Student: The target is a glyoxalase/fosfomycin resistance/dioxygenase domain-containing protein: MFANNSKESTSEIEAFSISLNVKDVAASKAFYEKLGFSALDGQGGVEQKWLIMQNGKAKVGLFQGFFPQNTITINPKDARSMFKGATDSGLKATFSTGMDKSEGPASFTLLDPDGNSILIDQHK

The starting minibinder is: SLYKELRRAAAEVLRLKEEKKKATREVTRAGYHMASAINGGDEAVERAVEELKKIIERIRAMN

The two are predicted to dock like this:
């Protein structure tokens, strides 16, 4: 992180989570239950092919049929600054929303060098 | 509840995926809105429901 500390094209990260591309959400649910995770009440389920597992501070999303790869979600204070920094550095967003507005919710996605999906997601 | 609405919309997106082979990009976009709701509270869930409804309409319009 050499000169990046002086750039206005980065942001503090407030939270993150992981959304797994699973082949069988019921099998994955049972697996994470053995590790002490529980499904969050009211947030999807096996029949809906997605649900959120939680153990303490860890949240793991299980998604069957939505993603071609696993997705890491990063929640920055300023996704628009990160978007500018990413595009100025030659990275290409695969999806974006809200980047044409100066404030409010905004997000964009990247693929990392290994093909993992990165969702940069500002809620407010 | 908002999560019941989101569950219903997510199920419809997956159902339409089987009917519309070229809908894969829209299905992935739906996944991103659902992932956004993990840490986003009720407002993110509301946005996800709204966006999934738009995605459903776009997929239904594909031919």
């Amino acid at each position: 992180m050499f000169a990046n500390n002086s750039k206005e094209s980065t942001s503090e990260i407030e939270a993150f989570s992981i959304s797994l591309n699973v082949k069988d959400v019921a099998a994955s649910k049972a697996f994470y239950e053995k590790l002490g995770f529980s499904a969050l009440d009211g947030q999807g389920g096996v029949e809906q092919k997605w649900l959120i597992m939680q153990n303490g501070k860890a949240k793991v999303g299980l998604f069957q049929g939505f993603f071609p790869q696993n997705t890491i979600t990063i929640n920055p204070k300023d996704a628009r600054s990160m978007f500018k920094g990413a595009t100025d550095s030659g990275l290409k967003a695969t999806f974006s929303t809200g980047m044409d507005k100066s404030e409010g919710p905004a997000s964009f996605t990247l693929l990392d060098p290994d093909g993992n999906s990165i969702l940069i997601d500002q809620h407010k | 509840s908002l999560y019941k609405e989101l569950r219903r919309a997510a199920a419809e997106v997956l159902r339409l995926k089987e009917e519309k082979k070229k809908a894969t990009r829209e299905v992935t976009r739906a996944g991103y809105h659902m992932a956004s709701a993990i840490n986003g509270g009720d407002e993110a869930v509301e946005r996800a429901v709204e966006e999934l409804k738009k995605i459903i309409e776009r997929i239904r319009a594909m031919n």

Tutor: All structures and binding changes here are computed predictions, not experimental observations.

Student: The first trial is Lys17Arg + Tyr32Phe. Binder Lys17 hydrogen-bonds to the target's Gly65 backbone, while Tyr32 lies against a target patch including Phe67 and Leu119 and hydrogen-bonds to Ser117. What happens?

Tutor: The pair is expected to hurt, and the binder cannot be placed reliably. Phenylalanine lacks the hydroxyl for that Ser117 bond, but either mutation could be responsible.

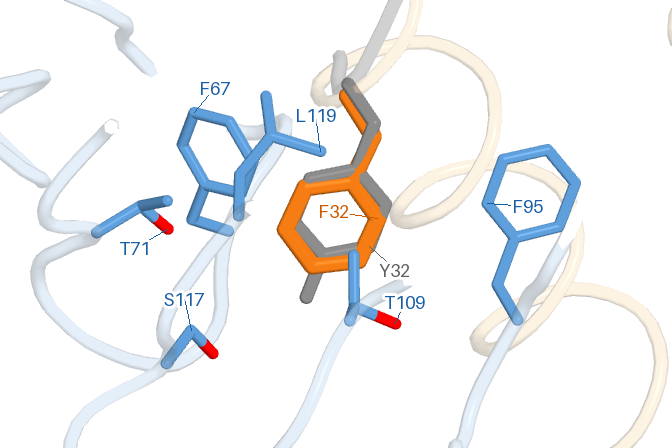
Tyr32Phe near target Phe67, Ser117 and Leu119, with the old side chain gray, the new one orange and target residues blue. The close-ups each come from a single predicted structure, whose polar contacts are dashed; some don't hold up in repeat predictions, and the text doesn't count them.

Student: What about Ala10Met + Thr28Phe? Ala10 touches target Trp50 and Phe66; Thr28 touches target Pro68 and Phe95 and hydrogen-bonds to the Phe66 backbone.

Tutor: Little change is expected, so the start remains the working design. Met10 touches only target Phe66, and Phe28 meets target Phe67 and Pro68. New ring packing may offset the lost hydrogen bond.

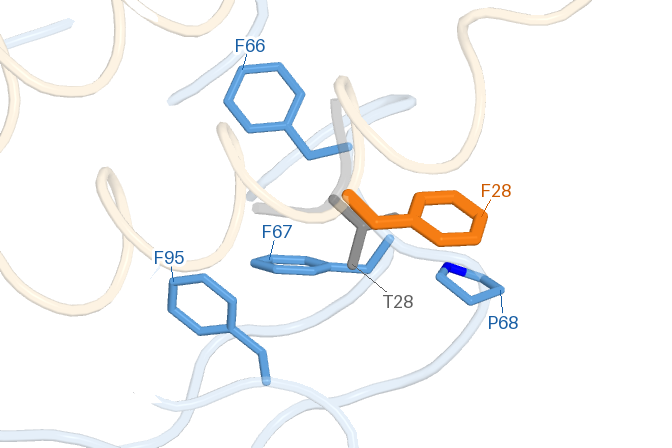
Thr28Phe beside target Phe66, Phe67, Pro68 and Phe95.

Student: And Lys17Asn + Val27Phe? Lys17 bonds to target Gly65, and Val27, in the second helix, rests on target Phe66.

Tutor: This is expected to hurt badly, and no dependable binding arrangement emerges. Asparagine may be too short to reach the backbone, or phenylalanine too bulky for valine's place.

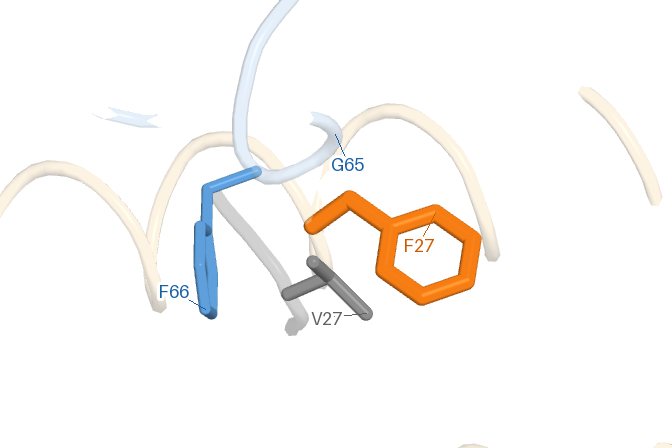
Val27Phe near target Gly65 and Phe66.

Student: In Tyr3Gly + Ile38Val, Tyr3 starts against target Gly42 and Gln43, hydrogen-bonding to the latter, and Ile38 against target Ile52 and Lys59. How does that fare?

Tutor: It is expected to hurt. The new contacts are uncertain, but both mutations remove side-chain atoms, plausibly costing packing.

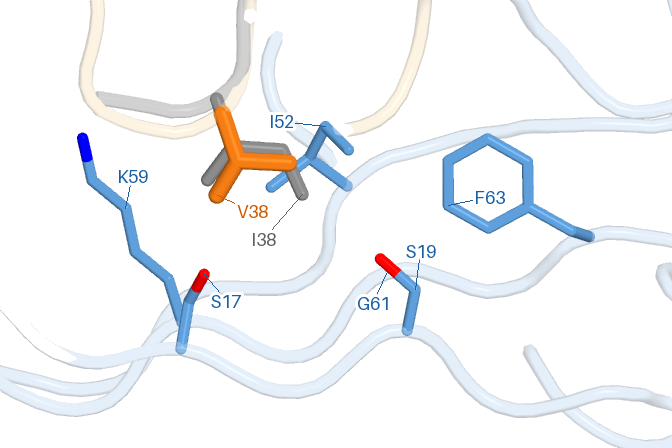
Ile38Val near target Ile52, Lys59 and Phe63.

Student: Tyr3Ser + Leu14Trp replaces that same tyrosine and a first-helix leucine touching target Lys49, Gly65 and Phe66. What follows?

Tutor: These mutations are also expected to hurt, leaving the binder's position unresolved. Serine may cover too little surface, or tryptophan may crowd the leucine's site.

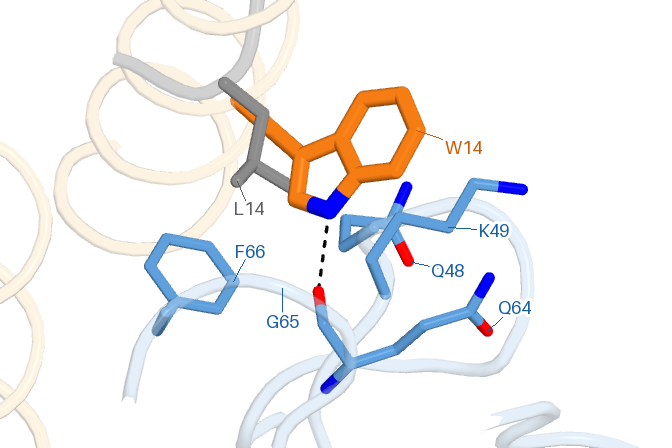
Leu14Trp beside target Lys49, Gly65 and Phe66.

Student: What of His33Phe + Met34Leu, in the second helix? His33 has no stable contact, while Met34 sits against target Trp50, Phe63 and Phe66.

Tutor: The pair is expected to help greatly, and it enters the working design. Leu34 keeps those aromatic neighbors, and Phe33 meets target Phe95, which binder Tyr32 no longer touches. Burying one ring against another could explain the gain, though this trial doesn't separate the mutations.

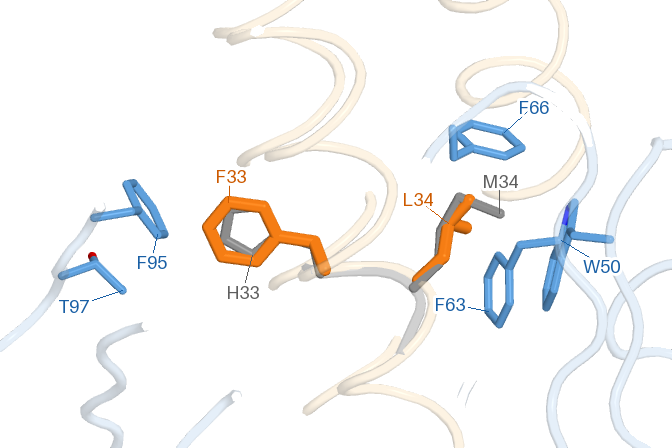
His33Phe + Met34Leu with target Trp50, Phe63, Phe66 and Phe95.

Student: Tyr3 now rests on target Gln43. What does Tyr3Trp do?

Tutor: It is expected to help and is carried forward. Trp3 reaches target Trp50 as well as Gln43, while binder Arg7 gains packing against Gln43 and a hydrogen bond to its backbone. The larger ring probably seats the first helix more snugly.

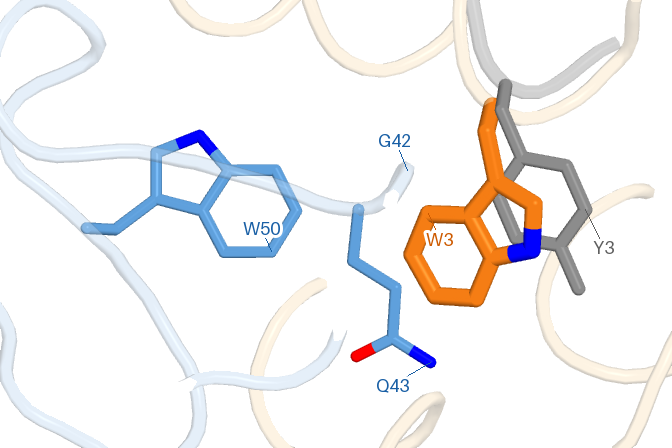
Tyr3Trp near target Gly42, Gln43 and Trp50.

Student: And Leu14Ser + Asn39Gly? Leu14 covers target Lys49, Gly65 and Phe66, and Asn39 hydrogen-bonds to target Lys59 and Asn75.

Tutor: That is expected to hurt severely. There is no trustworthy structure to inspect, but serine offers little hydrophobic surface and glycine has no side chain for hydrogen bonding, so both could contribute.

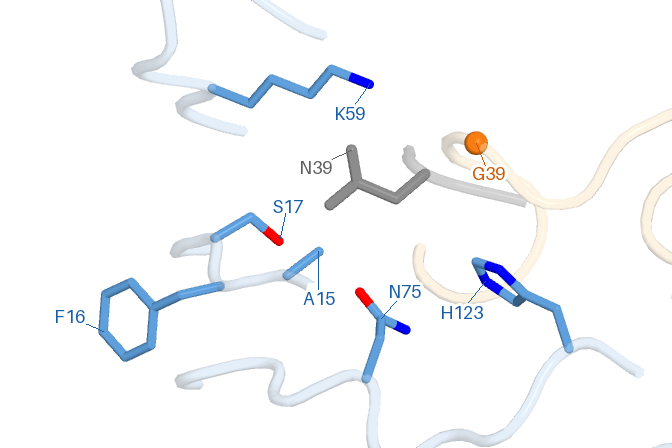
Asn39Gly near target Lys59, Asn75 and His123.

Student: How about Leu6Met + Lys17Thr? Leu6 touches target Trp50, and Lys17 still bonds to the target's Gly65 backbone.

Tutor: Together they are expected to hurt a great deal. Met6 stays against Trp50, but Thr17 makes no lasting contact. Binder Arg7 also loses target Gln43, and binder Thr28 loses target Pro68. Losing lysine's long reach is a plausible cause, though it isn't isolated.

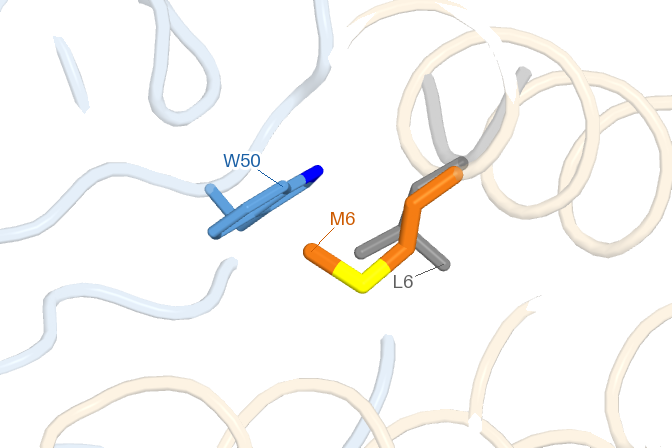
Leu6Met beside target Trp50.

Student: Trp3 spans target Gln43 and Trp50. What happens with Trp3Arg?

Tutor: The swap is expected to hurt. Arg3 only grazes Gln43, suggesting that a flexible, charged side chain replaces the broad ring poorly in this design.

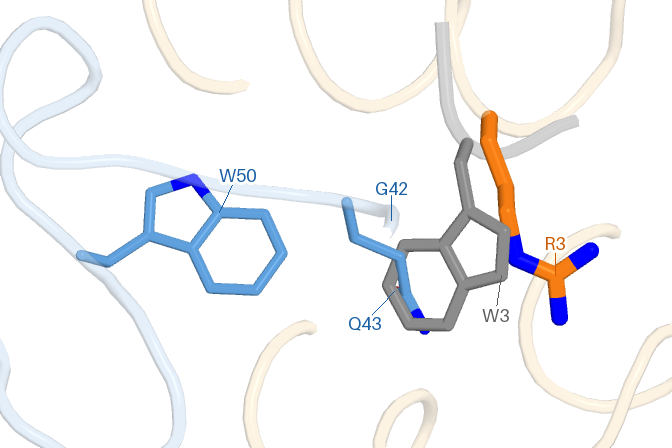
Trp3Arg near target Gly42, Gln43 and Trp50.

Student: Trp3Leu + Tyr32Ser changes that tryptophan and the tyrosine that contacts target Phe67, Thr71, Thr109 and Leu119 and bonds to Ser117. What is predicted?

Tutor: It is expected to hurt substantially. Leu3 just brushes target Gly42, and Ser32 retains only target Leu119. Binder Thr28 gains a backbone hydrogen bond, but Arg7 and Ile38 lose bonds to the target. Both smaller side chains probably leave useful surface uncovered.

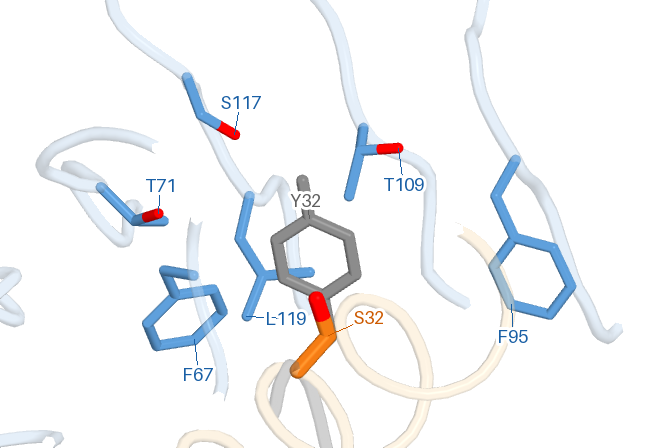
Tyr32Ser with target Phe67, Thr71, Thr109 and Leu119.

Student: And Tyr32Met + Leu34Ile? Tyr32 has those same partners, and Leu34 sits against target Trp50, Phe63 and Phe66.

Tutor: Predicted binding stays about level, and neither mutation is kept. Both new residues preserve the packing partners, and binder Ala35 gains target Phe63, though the bond to target Ser117 disappears. Filling the space at position 32 may matter more than that bond.

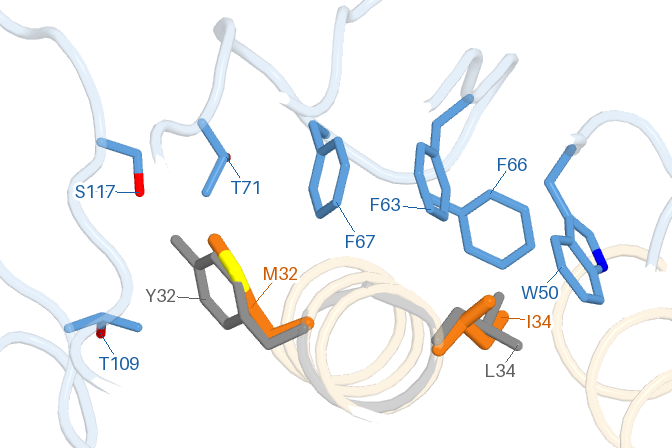
Tyr32Met + Leu34Ile with target Trp50, Phe63, Phe67 and Ser117.

Student: What about Arg8Glu + Lys21Pro? Arg8 is in the first helix and Lys21 in the following loop, and neither steadily touches the target.

Tutor: This pair is expected to help, and both join the working design. Neither new residue makes steady contact, so contacts don't explain the gain. A stiffer loop or a less positive charge is a possibility.

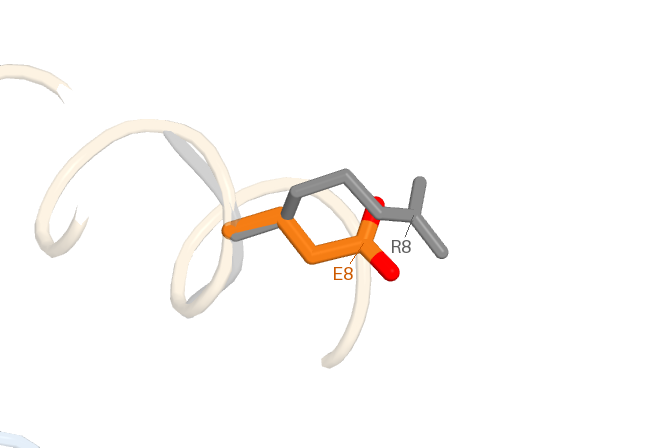
Arg8Glu, with no target residue close enough to show.

Student: In Arg29Glu + Leu34Pro, Arg29 starts against target Phe95, and Leu34 against the target's aromatic cluster. How does it go?

Tutor: It is expected to hurt sharply, and the binder's placement becomes uncertain. Proline lacks a backbone hydrogen-bond donor and probably disrupts the second helix, although Glu29 may contribute too.

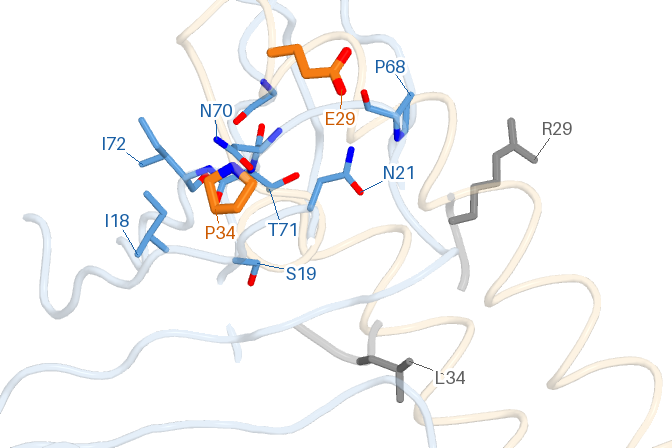
Arg29Glu + Leu34Pro overlaid on the earlier design's pose, with target Pro68, Thr71 and Ser117.

Student: What about Trp3Arg + Leu34Met? Trp3 touches target Gln43 and Trp50, and Leu34 touches target Trp50, Phe63 and Phe66.

Tutor: The expected effect is roughly neutral, so the working design stands. Arg3 meets target Gly42, Met34 keeps the aromatic contacts, and binder Arg7 loses target Gln43. Since Trp3Arg alone is unfavorable, methionine seems to compensate. That hints that the earlier gain owes more to Phe33 than to Leu34.

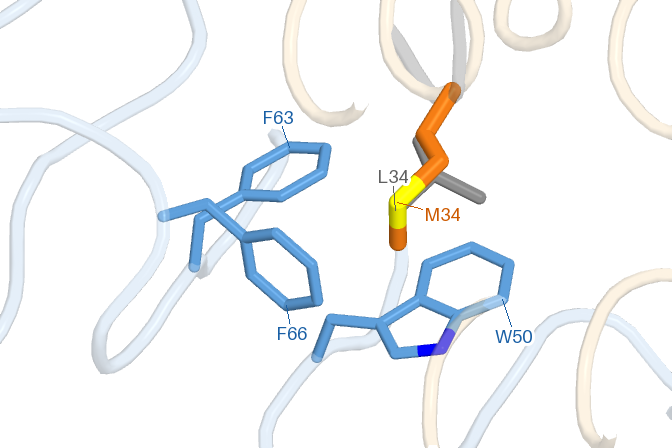
Leu34Met among target Trp50, Phe63 and Phe66.

Student: And Gly31Lys + Phe33Ala? Gly31 lightly skims target Phe63, Phe66 and Phe67, while Phe33 lies against target Phe95 and Thr97.

Tutor: The combination is expected to hurt. Lys31 still only skims those rings, and Ala33 loses hold of the target. Despite new packing elsewhere, binder Arg7 loses its bonds to the target backbone. Removing the ring probably costs packing, and lysine's charge may suit this nonpolar spot poorly.

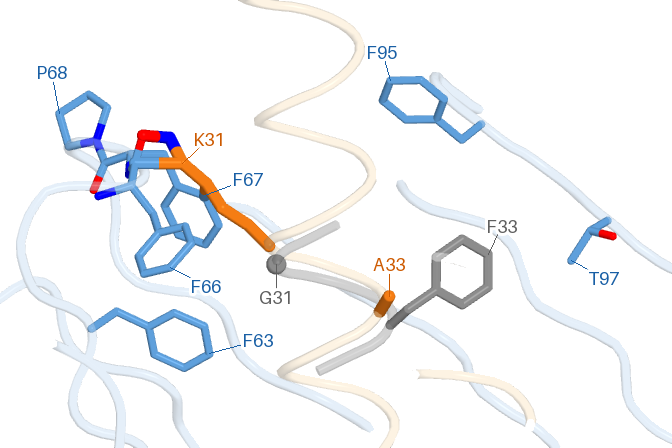
Gly31Lys + Phe33Ala with target Phe63, Phe66, Phe67, Phe95 and Thr97.

Student: Which design comes out best overall?

Tutor: The one carrying Tyr3Trp + Arg8Glu + Lys21Pro + His33Phe + Met34Leu, predicted to bind far better than the start, with a confidently modelled interface: SLWKELREAAAEVLRLKEEKPKATREVTRAGYFLASAINGGDEAVERAVEELKKIIERIRAMN

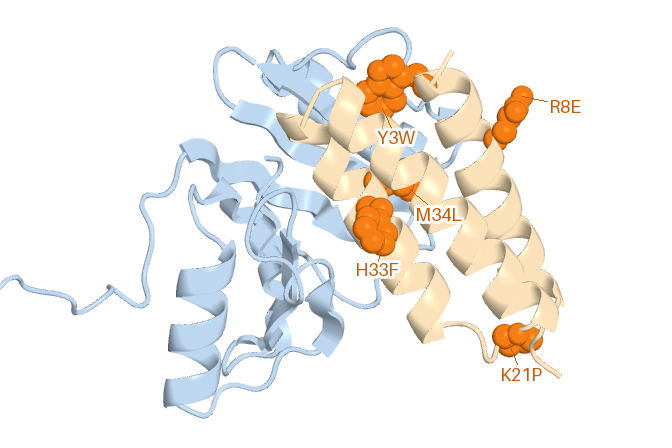
The whole complex, with the target pale blue, the binder pale orange and the mutated side chains as orange spheres.

Student: So what does this target want from a binder?

Tutor: The predictions favor hydrophobic side chains over its aromatic surface. On the binder, that means tryptophan at 3 reaching target Trp50, phenylalanine at 33 against target Phe95, and leucine, methionine or isoleucine at 34 against target Trp50, Phe63 and Phe66. Position 32 appears to need bulk, from tyrosine or methionine.

They also favor keeping binder Leu14, Val27 and Ile38 for packing, and Arg7, Lys17 and Asn39 for hydrogen bonds, although none is tested alone. Binder Glu8 and Pro21 are favored together, without steady target contact. The apparent things to avoid, judged mostly from paired mutations, are shrinking the packing residues, replacing Lys17, adding large rings at 14 or 27, and putting proline into the second helix.